The starting design is a helical minibinder of 87 residues, modelled against the copper chaperone PCu(A)C from Actinomycetes, where it lies across strands and their neighbouring loops.

Target, possibly one domain of the protein: MRKLVKATNATLALSALLLITGCGAGPDAQTRLTSKLTDGVEANIGDLRMVNTLLVAQPDGSAVLVGTVINNGNKSDRISSITTGGFEATLTPFAPALNIGGKAVFSGDSANAIAVFTDLNAKIGDHVLVEFTFSGAGKLKANLLVREKSAEFANVSGAPLVN

Starting design: SPYSVEEIYEVSERELLADEEFRKPFEKYKPIFEEAKKIVEKVGEKLTLKELWEELKKFLEKKGEKDDTLASMVKYFVQLYFLLRNQ

Computed backbone of the complex, before any changes:
């Protein structure tokens, strides 16, 4: 089995202390906010939450989605498509399921889905407006940062998960 | 090593048959899927993804099938073909 991307969780646990609890503010809260603002998009539609979502440019001009979509709702859903500017990502498996309490994970050791934009040729550092279409929740647009395939993203690949 | 068209078809078939929502539609339309496979075998190497999908849309229109689920599943097969054929 080939692992596609290891998830990086460099999160420090002190964020709650910034809320004026008397001893409250700590460096962890600032670290988490800075990380979220620079690394990936967070967004919601209905009871679905998208976190840490961005694109990783590949040497061949493709772009691979990384991030997670979480279903906190009482209804199952699916990702029926992911599109930008007339390009459609190839999703494996077909229309990834978002079961109640479940998630679609697009990177790391727990990945259960892959999304690849072939021939996108996105420029590293640009933002790309991507539309997620959910069968139940509807359409969510997110402006995704394009990152280089290096460092924490060095192993991000559009190769399908091997069974 | 590259996947053959048959192997790519089998990947799509396995995923669709395993999914509760798509199993019955796939079984219903399997003969049309087999015809689509033959089209991909014949012309797929000559065409871009968009061109091949346009050819298969024309094929589906000729069959008189206007089922959006069928169209989505055939489109998925085309997408897998381009993802996997040069792996």
């Amino acid at each position: 089995m080939r692992k596609l991307v290891k998830a990086t969780n460099a999160t420090l646990a002190l964020s709650a202390l910034l809320l004026i609890t008397g001893c409250g503010a700590g460096p962890d809260a600032q670290t988490r906010l800075t990380s979220k603002l620079t690394d990936g998009v967070e967004a919601n539609i209905g009871d679905l939450r998208m976190v840490n979502t961005l694109l990783v440019a590949q040497p061949d001009g493709s772009a691979v989605l990384v991030g997670t979509v979480i279903n906190n709702g009482n209804k199952s859903d699916r990702i029926s498509s992911i599109t930008t500017g007339g390009f459609e990502a190839t999703l494996t498996p077909f229309a990834p399921a978002l079961n109640i309490g479940g998630k679609a994970v697009f990177s790391g050791d727990s990945a259960n889905a892959i999304a690849v934009f072939t021939d996108l040729n996105a420029k590293i550092g640009d933002h790309v407006l991507v539309e997620f279409t959910f069968s139940g929740a509807g359409k969510l647009k997110a402006n995704l940062l394009v990152r280089e395939k290096s460092a924490e993203f060095a192993n991000v690949s559009g190769a399908p998960l091997v069974n | 090593s590259p996947y053959s068209v048959e192997e790519i078809y089998e990947v799509s078939e396995r995923e669709l048959l395993a999914d509760e929502e798509f199993r019955k539609p796939f079984e219903k339309y399997k003969p049309i899927f087999e015809e689509a496979k033959k089209i991909v075998e014949k012309v797929g190497e000559k065409l871009t993804l968009k061109e091949l999908w346009e050819e298969l849309k024309k094929f589906l229109e000729k069959k008189g099938e206007k089922d959006d689920t069928l169209a989505s599943m055939v489109k998925y097969f085309v997408q897998l073909y381009f993802l996997l054929r040069n792996q």

The binder's fourth helix supplies much of the interface, with Q79 and L83 on target T90 and K75 paired with target E88. Binder L16, F22, S72, M73 and Y76 gather around target F94, while binder D19 and E21 form salt bridges to target R78. All structures and binding changes here come from computational prediction, not measurement.

The thing to know about E15→N, in the first helix, is that it weakens the predicted interaction. Glutamate rests against target P93, and asparagine, a carbon shorter, may not reach. The variant has no reliable pose to check this against.

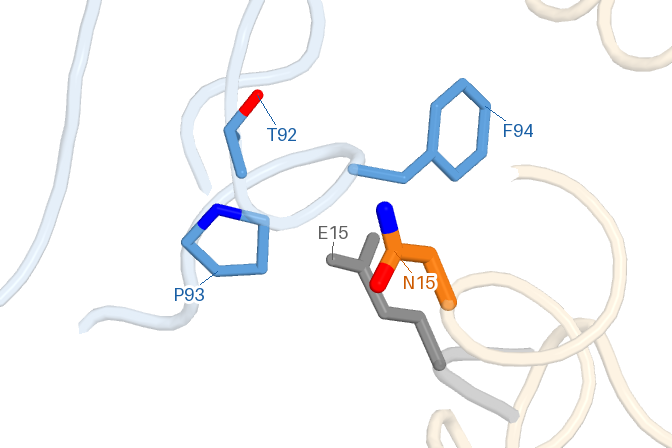
E15→N near target P93 and F94, with the old side chain gray, the new one orange and target residues blue. Each close-up shows one of several predicted models, with close polar atoms joined by dashes; the discussion ignores those that don't recur across predictions.

Owing to D19→Y, the modelled complex weakens sharply. A neutral ring cannot replace this loop aspartate's salt bridge to target R78, which probably explains why no convincing pose emerges.

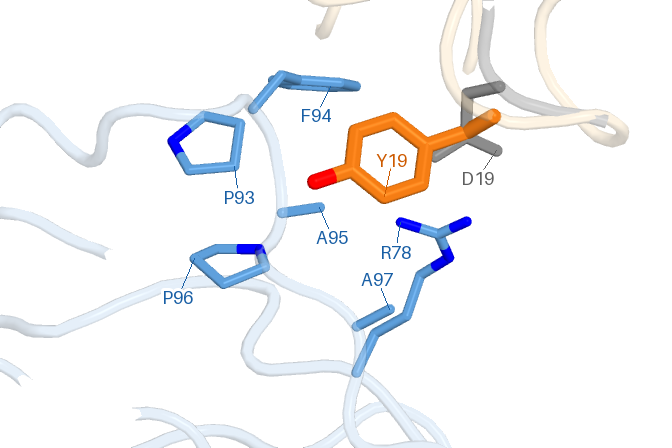
D19→Y laid onto the earlier pose, near target R78 and F94.

Against the target, F22→Y makes for a worse predicted binder. This second-helix phenylalanine packs against target R78, F94 and A95. The new pose is uncertain, but an added hydroxyl may be hard to accommodate there.

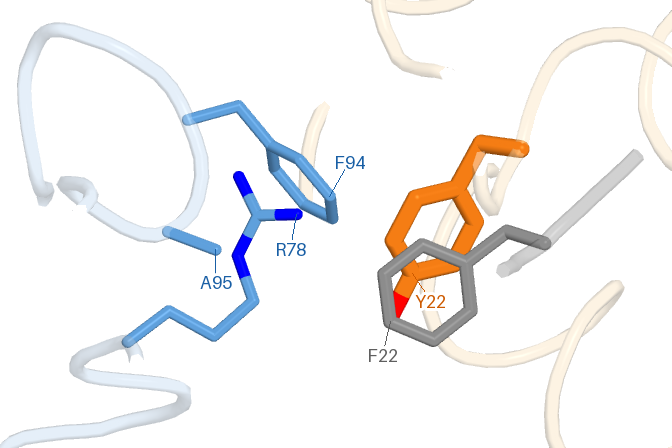
F22→Y with target R78, F94 and A95.

L83→T greatly weakens the predicted interaction. Leucine covers target T90 and V116 on the strands. Threonine is shorter, more polar and less suited to a helix, any of which could explain the lack of a dependable pose.

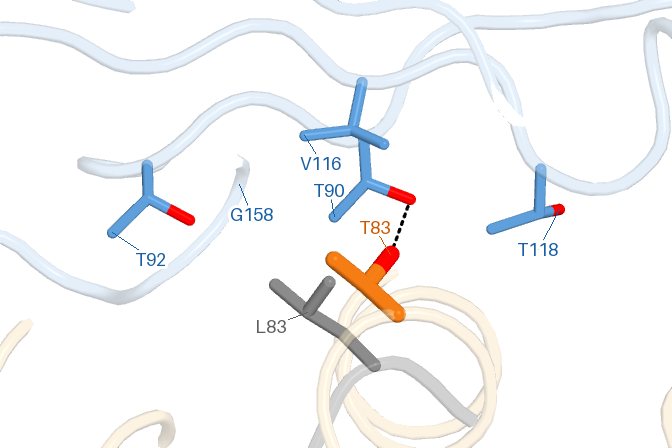
L83→T with target T90 and V116.

With E15→Q, the modelled complex holds about as before. Glutamine trades the P93 contact for hydrogen bonds to the backbone of target L161 and N163, and binder V11 and R14 also engage that tail. The charge thus seems dispensable when length is kept, but the starting design remains the working design.

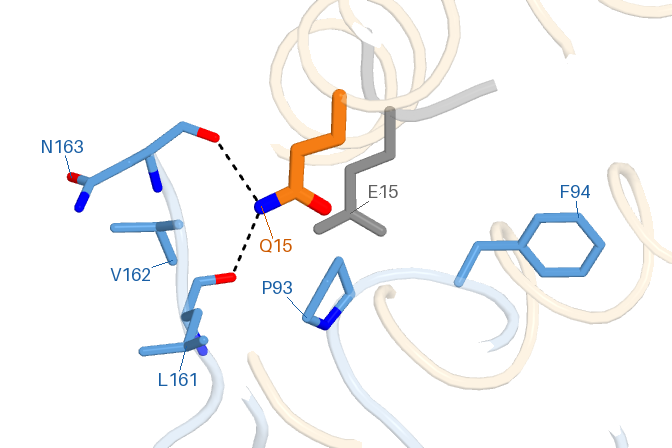
E15→Q with target P93, L161 and N163.

Q79→K makes for a much worse predicted binder. Glutamine lies against target T90, and a positive charge may be unwelcome there despite the nearby target E88. Without a trustworthy pose, that remains an inference.

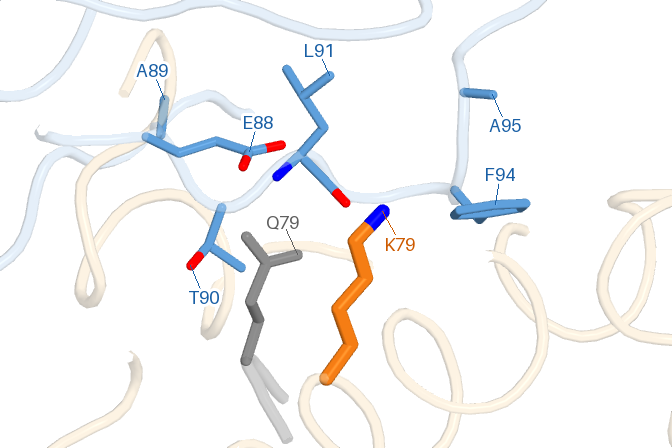
Q79→K laid onto the earlier pose, near target E88 and T90.

The next variant combines V11→F and Q79→L, and greatly strengthens the predicted interaction. Valine has no steady contact, whereas F11 reaches from the first helix to target T92, P160 and V162. L79 keeps the T90 contact, adds packing on target E88 and has a backbone hydrogen bond to T90. Binder Y3, L80 and L83 also gain contacts with target V162, T90 and T118, respectively. Broader nonpolar burial is a plausible cause, though neither edit can be credited alone. Both enter the working design.

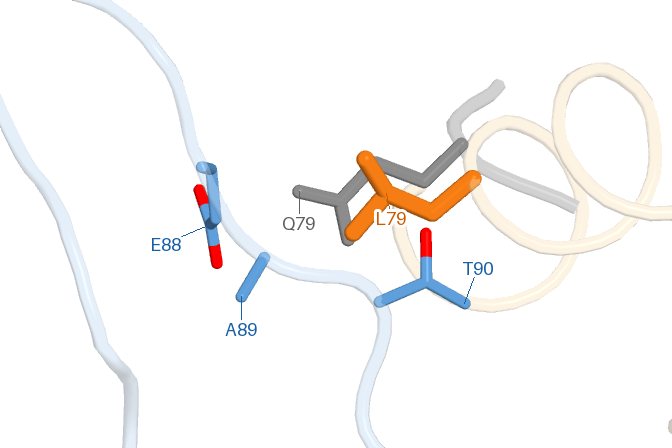
Q79→L with target E88, A89 and T90.

Owing to E21→L, the computed complex weakens. Leucine still packs on target R78 from the binder's loop but cannot form the salt bridge, and binder S72 loses touch with target F94. Packing alone appears a poor substitute for the charge pair.

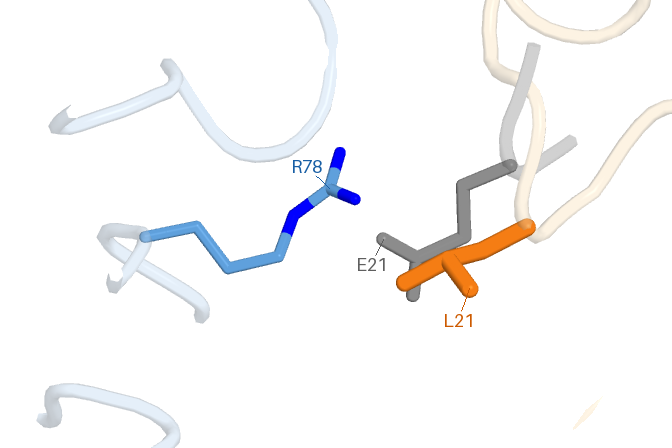
E21→L beside target R78.

P2→I makes for an essentially unchanged binder in the prediction. Neither residue, near the binder's N-terminus, contacts the target steadily. Binder E15 gains a hydrogen bond to the backbone of target F94, while binder F22 and S72 lose some packing. The edit is not carried forward.

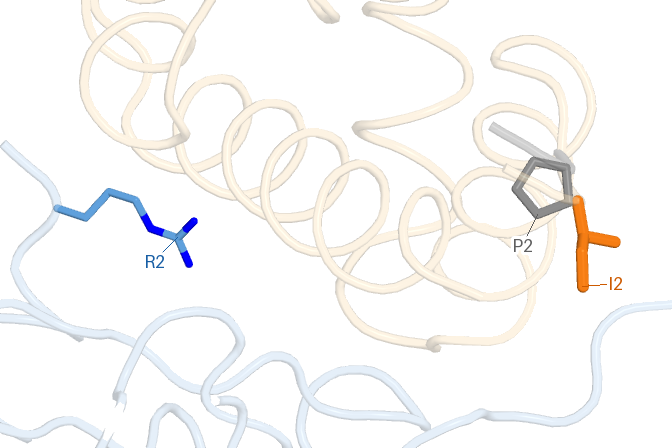
P2→I on the binder, with target R2.

The thing to know about F11→M is that it severely weakens the predicted interaction, leaving no reliable pose. Methionine is hydrophobic too, so the working design may depend on a broad, rigid ring to span target T92, P160 and V162.

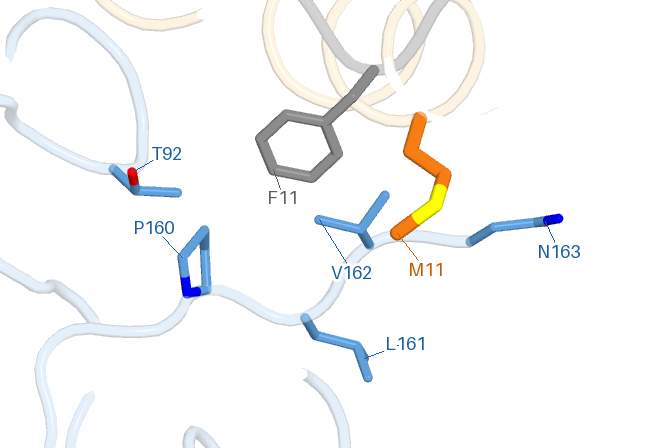
F11→M laid onto the earlier pose, near target T92, P160 and V162.

With E21→Y, the modelled complex becomes far weaker. Tyrosine keeps neither the salt bridge nor the packing that leucine retained. Binder F22 also comes off target R78, and binder S72 and M73 off target F94, suggesting that the acid helps seat this whole region.

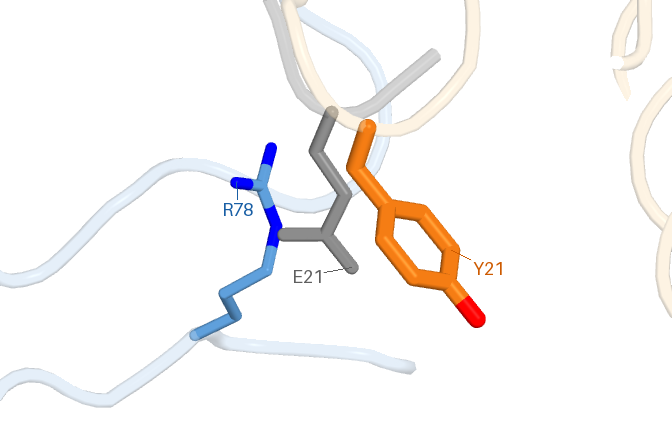
E21→Y with target R78.

S72→A makes for a better predicted binder and joins the working design. Both residues pack on target F94, so the contacts alone do not explain the gain. Alanine favors helices and brings no hydroxyl to bury against the ring, either of which may help.

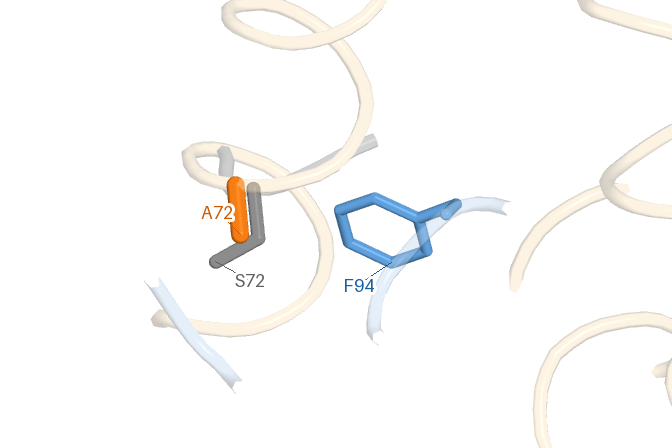
S72→A beside target F94.

Y76→W, one helical turn along, greatly strengthens the predicted interaction and is also kept. Tryptophan preserves the packing on target F94 and adds a hydrogen bond to the backbone of target L91, presumably through its indole NH. Binder R14 also gains one to the backbone of target V162. The larger ring seems to offer both a nonpolar face and a well-placed donor.

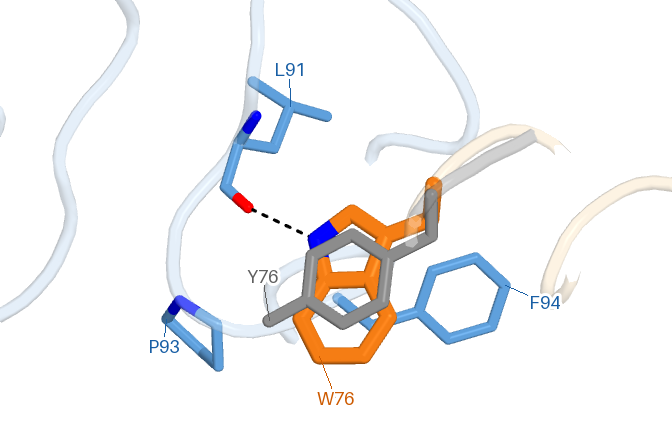
Y76→W with target L91, P93 and F94.

Owing to E15→G, the modelled complex weakens considerably. By now glutamate only grazes target P93, so losing that contact explains little. Glycine may loosen the first helix, consistent with neighbouring R14 losing its hydrogen bond to target V162. Like asparagine, it is also a poorer helix former than glutamate or glutamine.

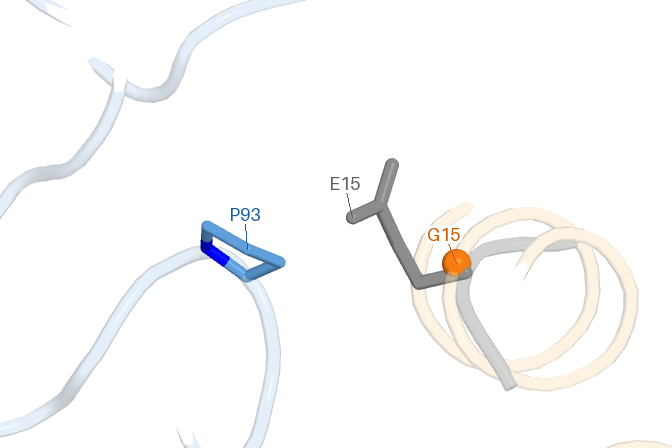
E15→G near target P93.

Against the target, D19→W makes for a far worse predicted binder. Tryptophan gives up the salt bridge to target R78 and merely brushes target P93. As with tyrosine, aromatic bulk apparently cannot stand in for the small acid.

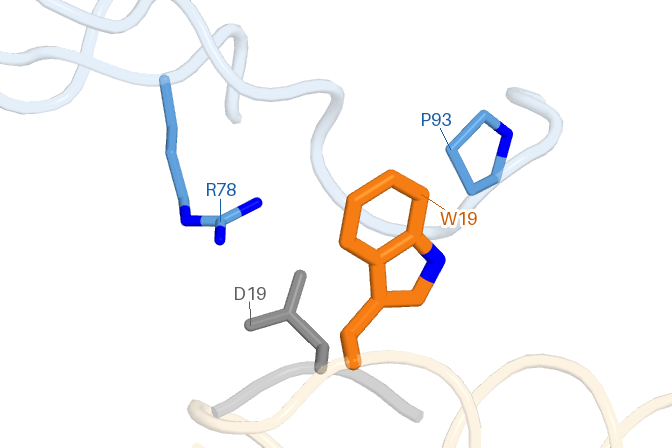
D19→W with target R78 and P93.

The best design overall carries V11→F, S72→A, Y76→W and Q79→L. It is predicted to bind far better than the start, with a confidently modelled interface.

Final design: SPYSVEEIYEFSERELLADEEFRKPFEKYKPIFEEAKKIVEKVGEKLTLKELWEELKKFLEKKGEKDDTLAAMVKWFVLLYFLLRNQ

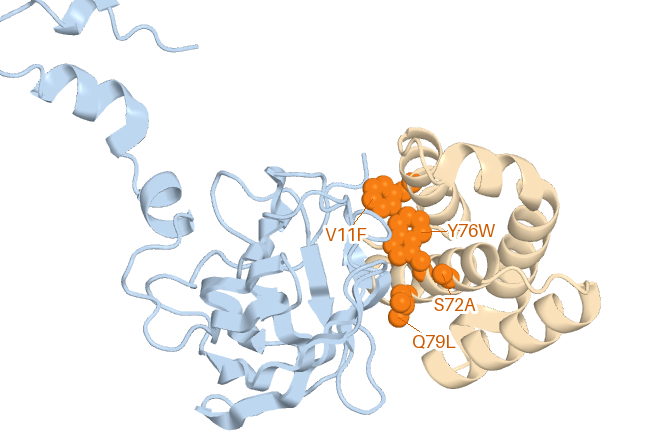
The final complex, target pale blue and binder pale orange, with side chains that differ from the start as orange spheres.

The predictions favor a largely nonpolar binder face with acids at its edge. Around target F94, they prefer unsubstituted phenylalanine at binder position 22, alanine at 72 and tryptophan at 76, which also reaches the backbone of target L91. Across target T90 and V116, they favor leucine at 83 and, in combination with F11, leucine at 79. That phenylalanine links target T92 to V162 in the tail. Target R78 calls for both acids, D19 and E21, while binder position 15 seems to need a long, helix-friendly residue such as glutamate or glutamine. Binder L16 and M73 on target F94, and binder K75 on target E88, persist but are untested.

The substitutions to avoid, by these predictions, are hydrophobic or aromatic replacements for the acids at 19 and 21, tyrosine at 22, threonine at 83, lysine at 79, methionine at 11, and asparagine or glycine at 15.